The starting design is a nanobody that sits against a helical surface of a YlbF family regulator from a Tissierellia bacterium. All structures and binding effects described here are computed and have yet to be confirmed by experiment.

Target sequence: MSNPYDKARELARSIKESDAYQKFMEQKKLIDEDPETKTMLSDFQKRQYELQLKQMNEEELSEEDSKKLQELFQILSLNNKASDYLAAEYQFGLMMQEISKTLSDIIDE

Starting nanobody: QVQLVESGGGLVQAGGSLRLSCAASGITSSIILMAWYRQDPGKQRALVARITNSGSTDYDDSVKGRFTISRDNAKNTVHLQMNSLKPEDTAVYYCNADDYYAKKDYWGQGTQVTVSS

Predicted starting complex, target first:
């Protein structure tokens, strides 16, 4: 008998076996070995999360806040380890977005 | 708001070379990846080569050793050097760029590459 919970576990296993997941995990390991770069990435991710919360709370985002985040992104993009991490994170996110769309599409029939 | 303009396509004899160029304009500050894809009639676009901001590359097996992707991050320009061209390389080649924040990509109009025997 096939049930959704067993299939969800199979999907999770397939995700973990994917190139996108494995490349992302490899990049996370490389970042863990570089504390200076890890600190920069963590600060960037924290700022992204804080701006996300402002939007969810219907707070206005200042042009200065957005500009500062874009400037940090550009600095990180010039750092080889940070750039490769962000690219791997992006590609894994695209895979997860496609999977999420497949699941949500059953509601939109 | 990102526009991609390809150039460098054309007709070439087998064994020859071409250099494709793609320039990104508009709001390019969050582009994280640039790539070249090809499309054969009736098929989906297929990755040929991809490059990160750091210069890390990924190639389709059929072009390894013959094609080289490179980019100038300051200009958001990507190039594809195509050497030892074969008739099988005949296709429309598309430049592609991925935007980290929008989580979407942009495409150029495509440039035809034709390799005659």
């Amino acid at each position: 008998m096939s049930n959704p919970y067993d299939k969800a576990r199979e999907l999770a296993r397939s995700i973990k076996e994917s190139d996108a997941y494995q490349k992302f995990m490899e990049q996370k390991k490389l970042i863990d070995e570089d504390p200076e770069t890890k600190t920069m990435l963590s600060d960037f991710q924290k700022r992204q999360y804080e701006l996300q919360l402002k939007q969810m709370n219907e707070e206005e985002l200042s042009e200065e806040d957005s500009k500062k985040l874009q400037e940090l992104f550009q600095i990180l993009s010039l750092n080889n380890k940070a750039s490769d991490y962000l690219a791997a994170e992006y590609q894994f996110g695209l895979m997860m977005q496609e999977i999420s769309k497949t699941l949500s599409d059953i509601i939109d029939e | 708001q990102v526009q991609l303009v390809e150039s460098g396509g054309g007709l070439v004899q087998a064994g020859g070379s071409l250099r494709l160029s793609c320039a990104a304009s508009g709001i390019t500050s969050s582009i994280i990846l640039m790539a070249w894809y090809r499309q054969d009639p009736g098929k989906q676009r297929a990755l040929v080569a991809r490059i990160t901001n750091s210069g890390s590359t990924d190639y389709d097996d059929s072009v390894k050793g013959r094609f080289t992707i490179s980019r100038d991050n300051a200009k958001n320009t990507v190039h594809l050097q195509m050497n030892s061209l074969k008739p099988e390389d005949t296709a429309v080649y598309y430049c592609n760029a991925d935007d980290y924040y929008a989580k979407k990509d942009y495409w150029g109009q495509g440039t035809q590459v034709t390799v005659s025997s």

Residues are numbered sequentially along each chain, not by an antibody scheme. In CDR1, I32 and L33 together cover target F73, L86, A87, Y90 and Q91. CDR2 makes a polar patch, with T52, S54 and S56 hydrogen-bonded to target D84 and N53 to target S77. In CDR3, Y100 lies against target F44, F73, L86 and Y90 and hydrogen-bonds to target E89. Its neighbor Y101 touches target F44 and L69, while D98 and K103 meet target Y90.

Each candidate is built on, and compared with, the best design so far, called the incumbent.

## Candidate 1: S54N

The modelled interface with the target after S54N is far less stable. S54 in CDR2 rests on target N80, hydrogen-bonds to target D84 and makes a backbone hydrogen bond with target S83. The variant yields no reliable pose, so its contacts are unknown. The longer asparagine may fit poorly into this close polar network.

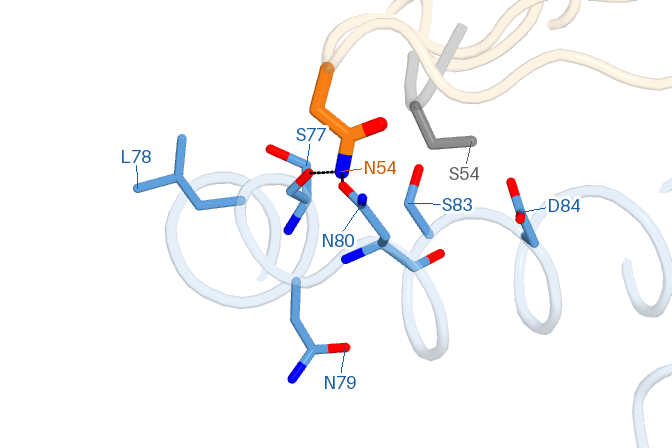
Binder S54N near target S77, N80, S83 and D84, with the old side chain gray, the new one orange and target residues blue. Each close-up shows one of several predicted models, with close polar atoms joined by dashes; only those that persist from model to model count as bonds in the text.

## Candidate 2: S30P+A102F

Variant S30P+A102F is predicted to be an improved binder. S30 in CDR1 only grazes target F73, whereas P30 sits against target F73, Q74 and S77. Position 102 in CDR3 has no steady contact before or after. Binder I32 trades target L86 and Y90 for S77 and S83, and binder N53 gains a hydrogen bond to the backbone of target S77.

Proline plausibly adds nonpolar surface and stiffens the loop, although its effect cannot be separated from that of F102. Both mutations pass into the new incumbent.

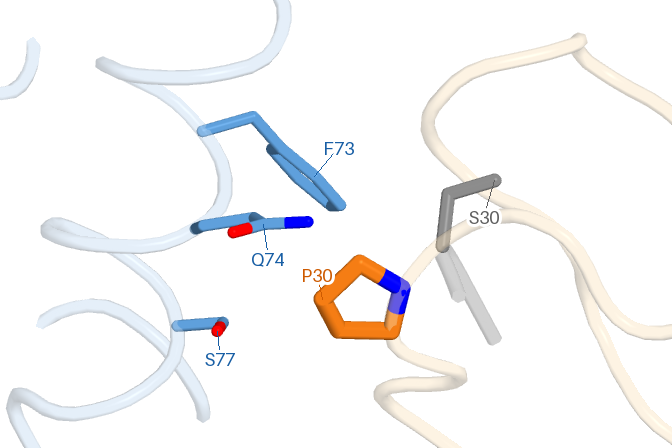
Binder S30P beside target F73, Q74 and S77.

## Candidate 3: I31F

With mutant I31F, predicted target binding is diminished. Neither side chain at this CDR1 position engages the target steadily. Binder I32 moves from target S77 and S83 to L86, and binder L33 picks up target Y90. Binder R50 loses its salt bridge with target D19 and meets target Q91. The larger ring may disturb the loop indirectly, and it is not kept.

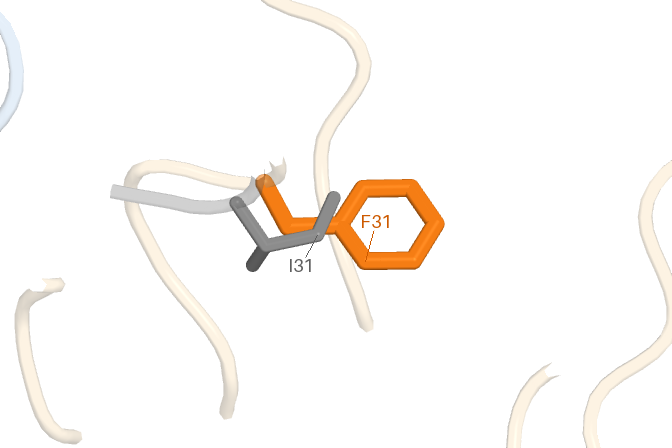
Binder I31F, with no target residue near enough to draw.

## Candidate 4: T28I+D98A

The interface after T28I+D98A is predicted to be less stable. T28 in CDR1 has no steady contact, while I28 hydrogen-bonds to target Q70 through its backbone. In CDR3, A98 still rests on target Y90 but lacks the hydrogen bond that D98 makes to target Q91 in the incumbent. Binder Y101 gains a backbone hydrogen bond with target Q48, and I32 again leaves target S77 and S83 for L86. This pair alone cannot show which mutation is responsible, and it is discarded.

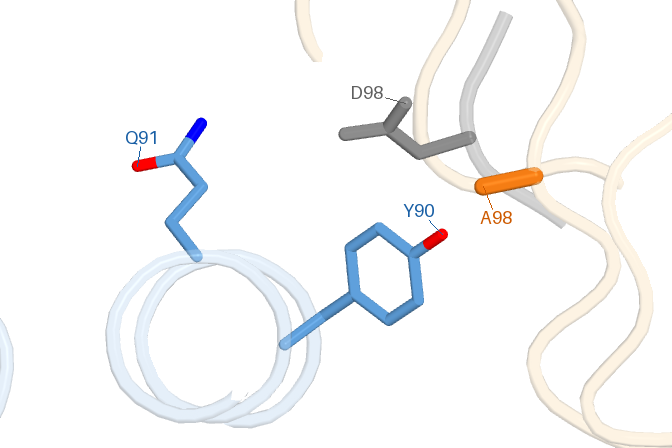
Binder D98A, one of the paired mutations, beside target Y90 and Q91.

## Candidate 5: D98A

Variant D98A behaves in the model as a binder roughly equivalent to the incumbent. Contact with target Y90 survives, while the hydrogen bond to target Q91 disappears, as does that between binder S56 and target D84. Binder R50 now touches target Q91, and Y100 and Y101 gain backbone hydrogen bonds with target Q48. These changes may offset one another, and the result directs suspicion in the previous pair toward T28I. The incumbent stays.

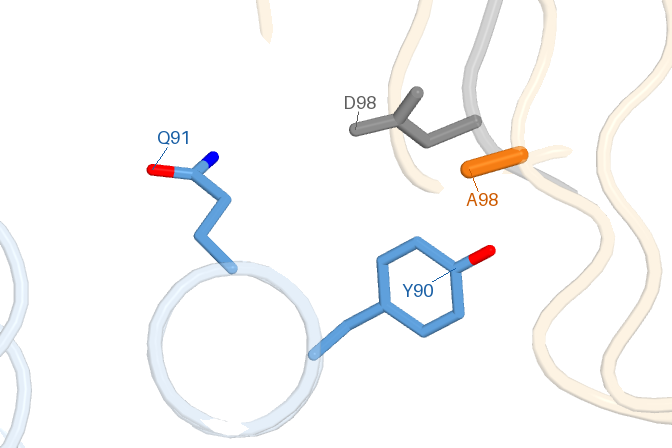
Binder D98A beside target Y90 and Q91.

## Candidate 6: T28I

With mutant T28I, computed target binding is greatly diminished, and no dependable pose emerges. T28 has no steady contact in the incumbent, so no lost interaction explains this. A hydrophobic side chain may be unsuited to this part of CDR1. Both candidates containing I28 fare poorly, though it is unclear why the penalty is smaller alongside D98A. T28 is retained.

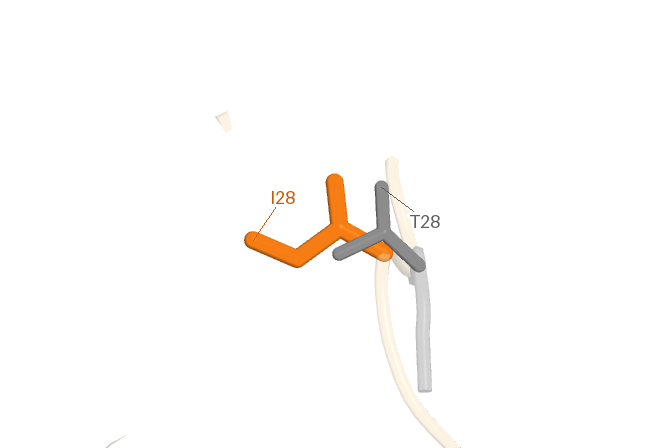
Binder T28I, with no target residue near enough to draw.

## Candidate 7: D99Y

The predicted interface after D99Y is far less stable. D99 in CDR3 only brushes target Y90, and the variant cannot be placed with confidence. The contacts offer little explanation, but replacing a small acid with a bulky ring could alter the loop that presents binder Y100. D99 is retained.

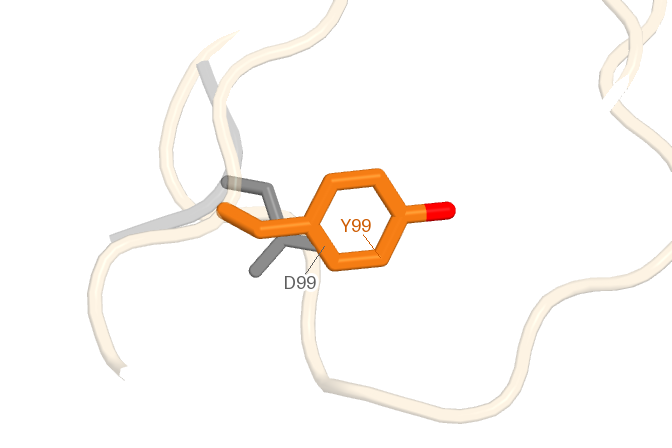
Binder D99Y, with no target residue near enough to draw.

## Candidate 8: S54A

Variant S54A is modelled as a severely compromised binder. The serine's contact with target N80 and hydrogen bond to target D84 give way to an alanine resting on target S83, and the nanobody adopts a different pose. Since both a smaller and a larger replacement fare badly, this arrangement seems to need serine's combination of compact size and a hydroxyl. S54 stays.

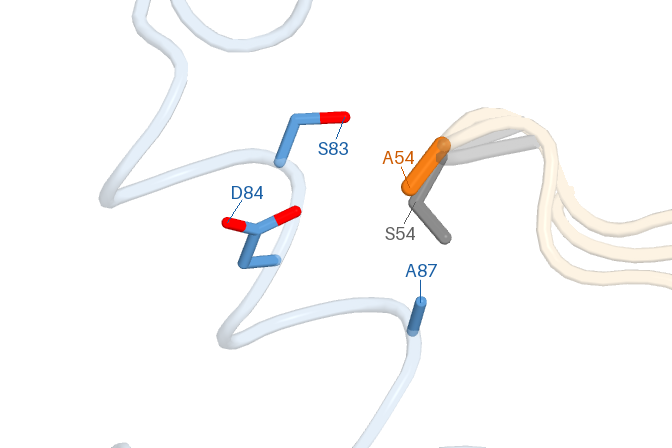
Binder S54A beside target S83, D84 and A87.

## Candidate 9: K103T

With mutant K103T, predicted target binding is sharply diminished. K103 in CDR3 has only marginal contact with target Q48 and Y90 in the incumbent, yet the variant has no trustworthy pose. Such light contacts hardly account for the loss. The short, branched threonine may change the shape of the loop, and it is not adopted.

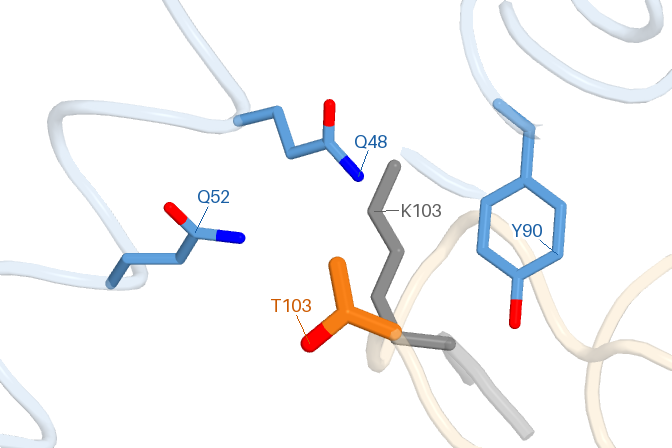
Binder K103T near target Q48, Q52 and Y90.

## Candidate 10: L33T+Y100S

The computed interface after L33T+Y100S is far less stable. In the incumbent, L33 covers target A87 and Q91, while Y100 nestles among target F44, F73, L86 and Y90 and hydrogen-bonds to target E89. The variant gives no reliable pose. Both mutations substitute smaller polar side chains and probably leave nonpolar surface uncovered, but their shares of the loss are unknown. Neither is kept.

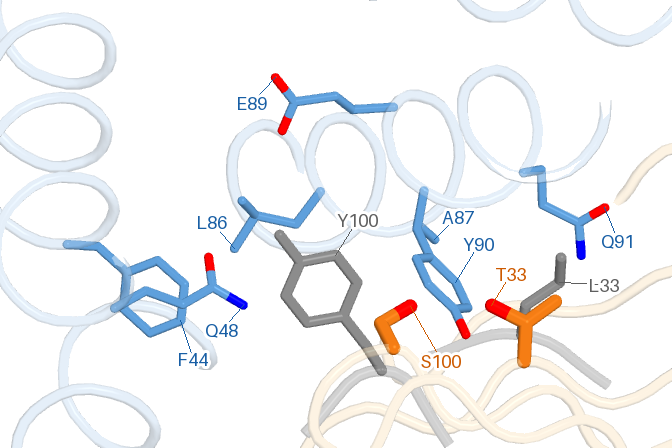
Binder L33T+Y100S near target F44, L86, A87, Y90 and Q91.

## Candidate 11: K104Y

Variant K104Y is predicted to be a badly compromised binder. K104 in CDR3 skims target Y90, and the tyrosine finds no steady partner. Binder R50 exchanges its salt bridge with target D19 for contact with target Q91. These modest changes do not explain so large a drop, and the lysine remains.

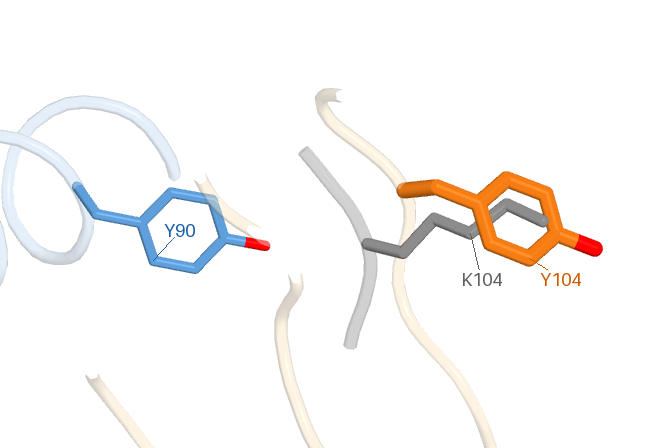
Binder K104Y near target Y90.

## Candidate 12: R50P+S54N

With mutant R50P+S54N, modelled target binding is diminished. Proline at position 50 in CDR2 removes the salt bridge with target D19 and makes no steady contact. The nanobody takes a different pose, in which N54 lies against target S83, D84 and A87 rather than N80, still hydrogen-bonding to D84. Asparagine can therefore supply this bond, but perhaps only with a rearranged interface. Proline may also strain the strand it occupies. The incumbent is unchanged.

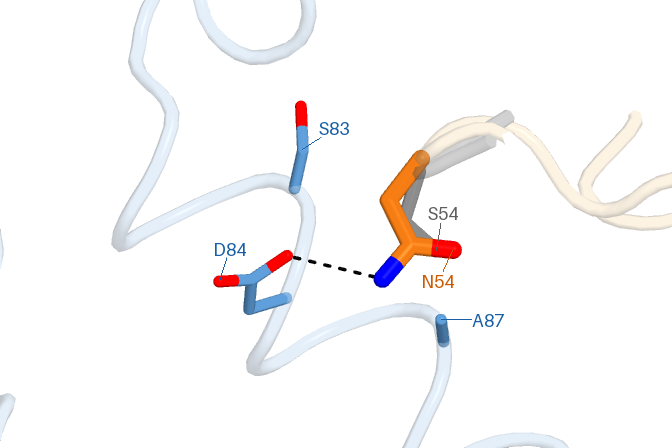
Binder S54N, one of the paired mutations, beside target S83, D84 and A87.

## Candidate 13: P30S+Y100F

The interface after P30S+Y100F is predicted to be far less stable, with no dependable pose. The reversion at position 30 removes the proline that sits against target F73, Q74 and S77. Y100F preserves the ring but deletes the hydroxyl suited to bonding with target E89. The starting design binds in the model with S30, which hints that the hydroxyl matters, although Y100F is not tested alone. Both mutations are dropped.

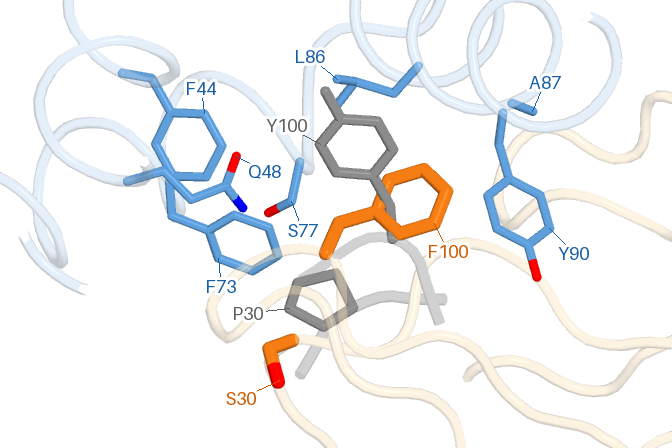
Binder P30S+Y100F near target F44, F73, S77, L86 and Y90.

## Candidate 14: Y101P

Variant Y101P behaves in the model as an improved binder. Y101 in CDR3 touches target F44, L69, Q70 and F73. Proline keeps all but Q70 and adds a backbone hydrogen bond with target Q48. The pose shifts, so that binder T28 hydrogen-bonds to target Q70 and I32 returns from target S77 and S83 to L86 and Y90. The salt bridge between binder R50 and target D19 is lost, suggesting that it is dispensable.

A compact, rigid ring may seat the loop more snugly on this hydrophobic patch. The variant becomes the incumbent.

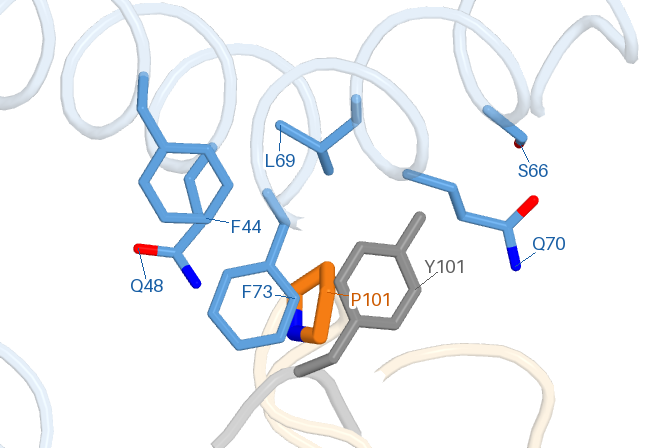
Binder Y101P among target F44, Q48, L69, Q70 and F73.

## Candidate 15: D98A

With mutant D98A, now on the P101 background, predicted target binding is diminished. Both side chains rest on target Y90, but binder I32 loses its contact with that residue. New interactions of binder R50, S54 and D58 with target Q91, D84 and K23, respectively, do not compensate. D98 may help position the neighboring loops in the shifted pose, which would explain why a previously neutral mutation now carries a cost. D98 is retained.

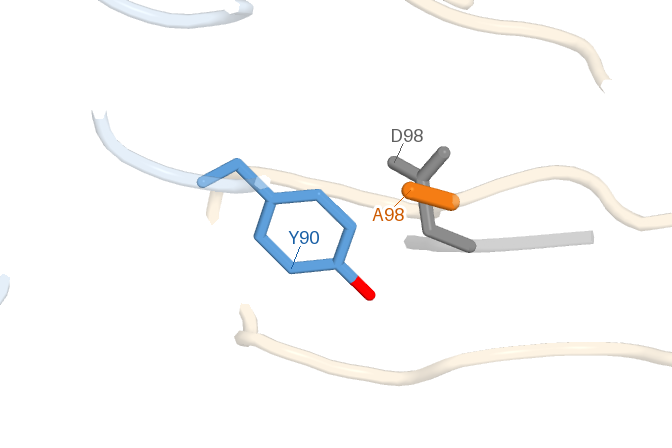
Binder D98A beside target Y90.

## Candidate 16: S56Q

The interface after S56Q is predicted to be more stable. S56 in CDR2 by now only grazes target K23, and the glutamine has no steady contact, so direct interactions do not explain the gain. An effect on the conformation of CDR2 is possible. The mutation is carried forward.

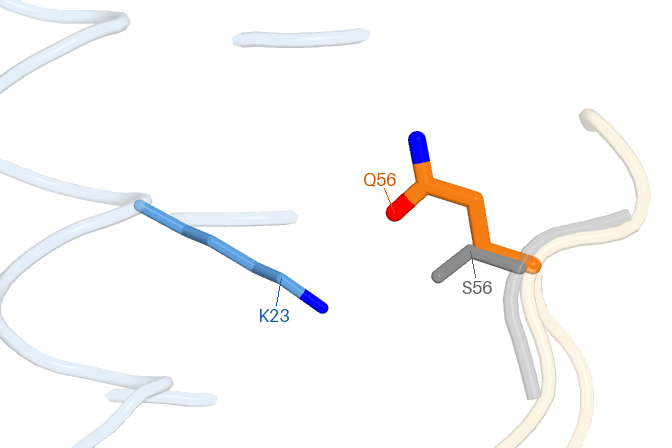
Binder S56Q near target K23.

## The resulting design and what the target favors

The best design is S30P+S56Q+Y101P+A102F. It has a confidently modelled interface and is predicted to bind far better than the starting nanobody.

Final sequence: QVQLVESGGGLVQAGGSLRLSCAASGITSPIILMAWYRQDPGKQRALVARITNSGQTDYDDSVKGRFTISRDNAKNTVHLQMNSLKPEDTAVYYCNADDYPFKKDYWGQGTQVTVSS

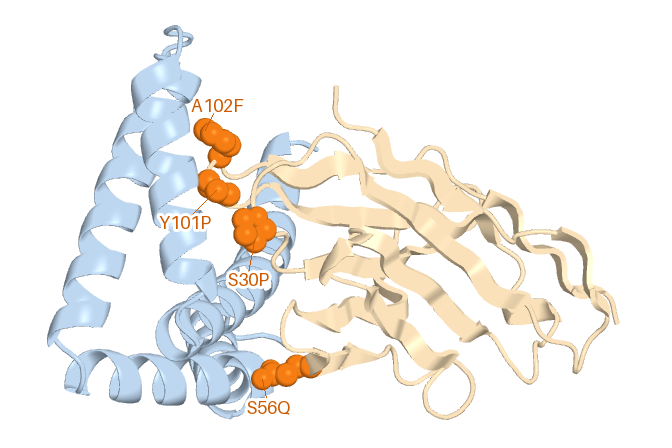
The whole final complex, with the target pale blue, the binder pale orange and side chains that differ from the start as orange spheres.

The predictions favor nonpolar coverage of the helical surface formed by target F44, L69, F73, L86, A87 and Y90. Binder I32 and L33 supply aliphatic side chains, and Y100 supplies an aromatic ring with a hydroxyl for target E89. Proline suits position 101, against target F44, L69 and F73, and appears to suit position 30, against target F73, Q74 and S77. In the final pose, binder F102 also reaches target S66, L69 and Q70, though its contribution is never isolated.

Around this core, the predictions favor polar residues. Binder T28 hydrogen-bonds to target Q70 and N53 to target S83, while the backbone at positions 100 and 101 bonds with target Q48. D98 rests on target Y90, and the long K103 lies along target Q48 and Q52. Serine is preferred at position 54 and glutamine at 56, although neither has a steady contact in the final model.

The models disfavor aromatic replacements at binder positions 31, 99 and 104, isoleucine at 28, threonine at 103, and shrinking L33 and Y100 together. A residue with little direct contact is not necessarily free to change, and a mutation tolerated in one pose may be costly in another.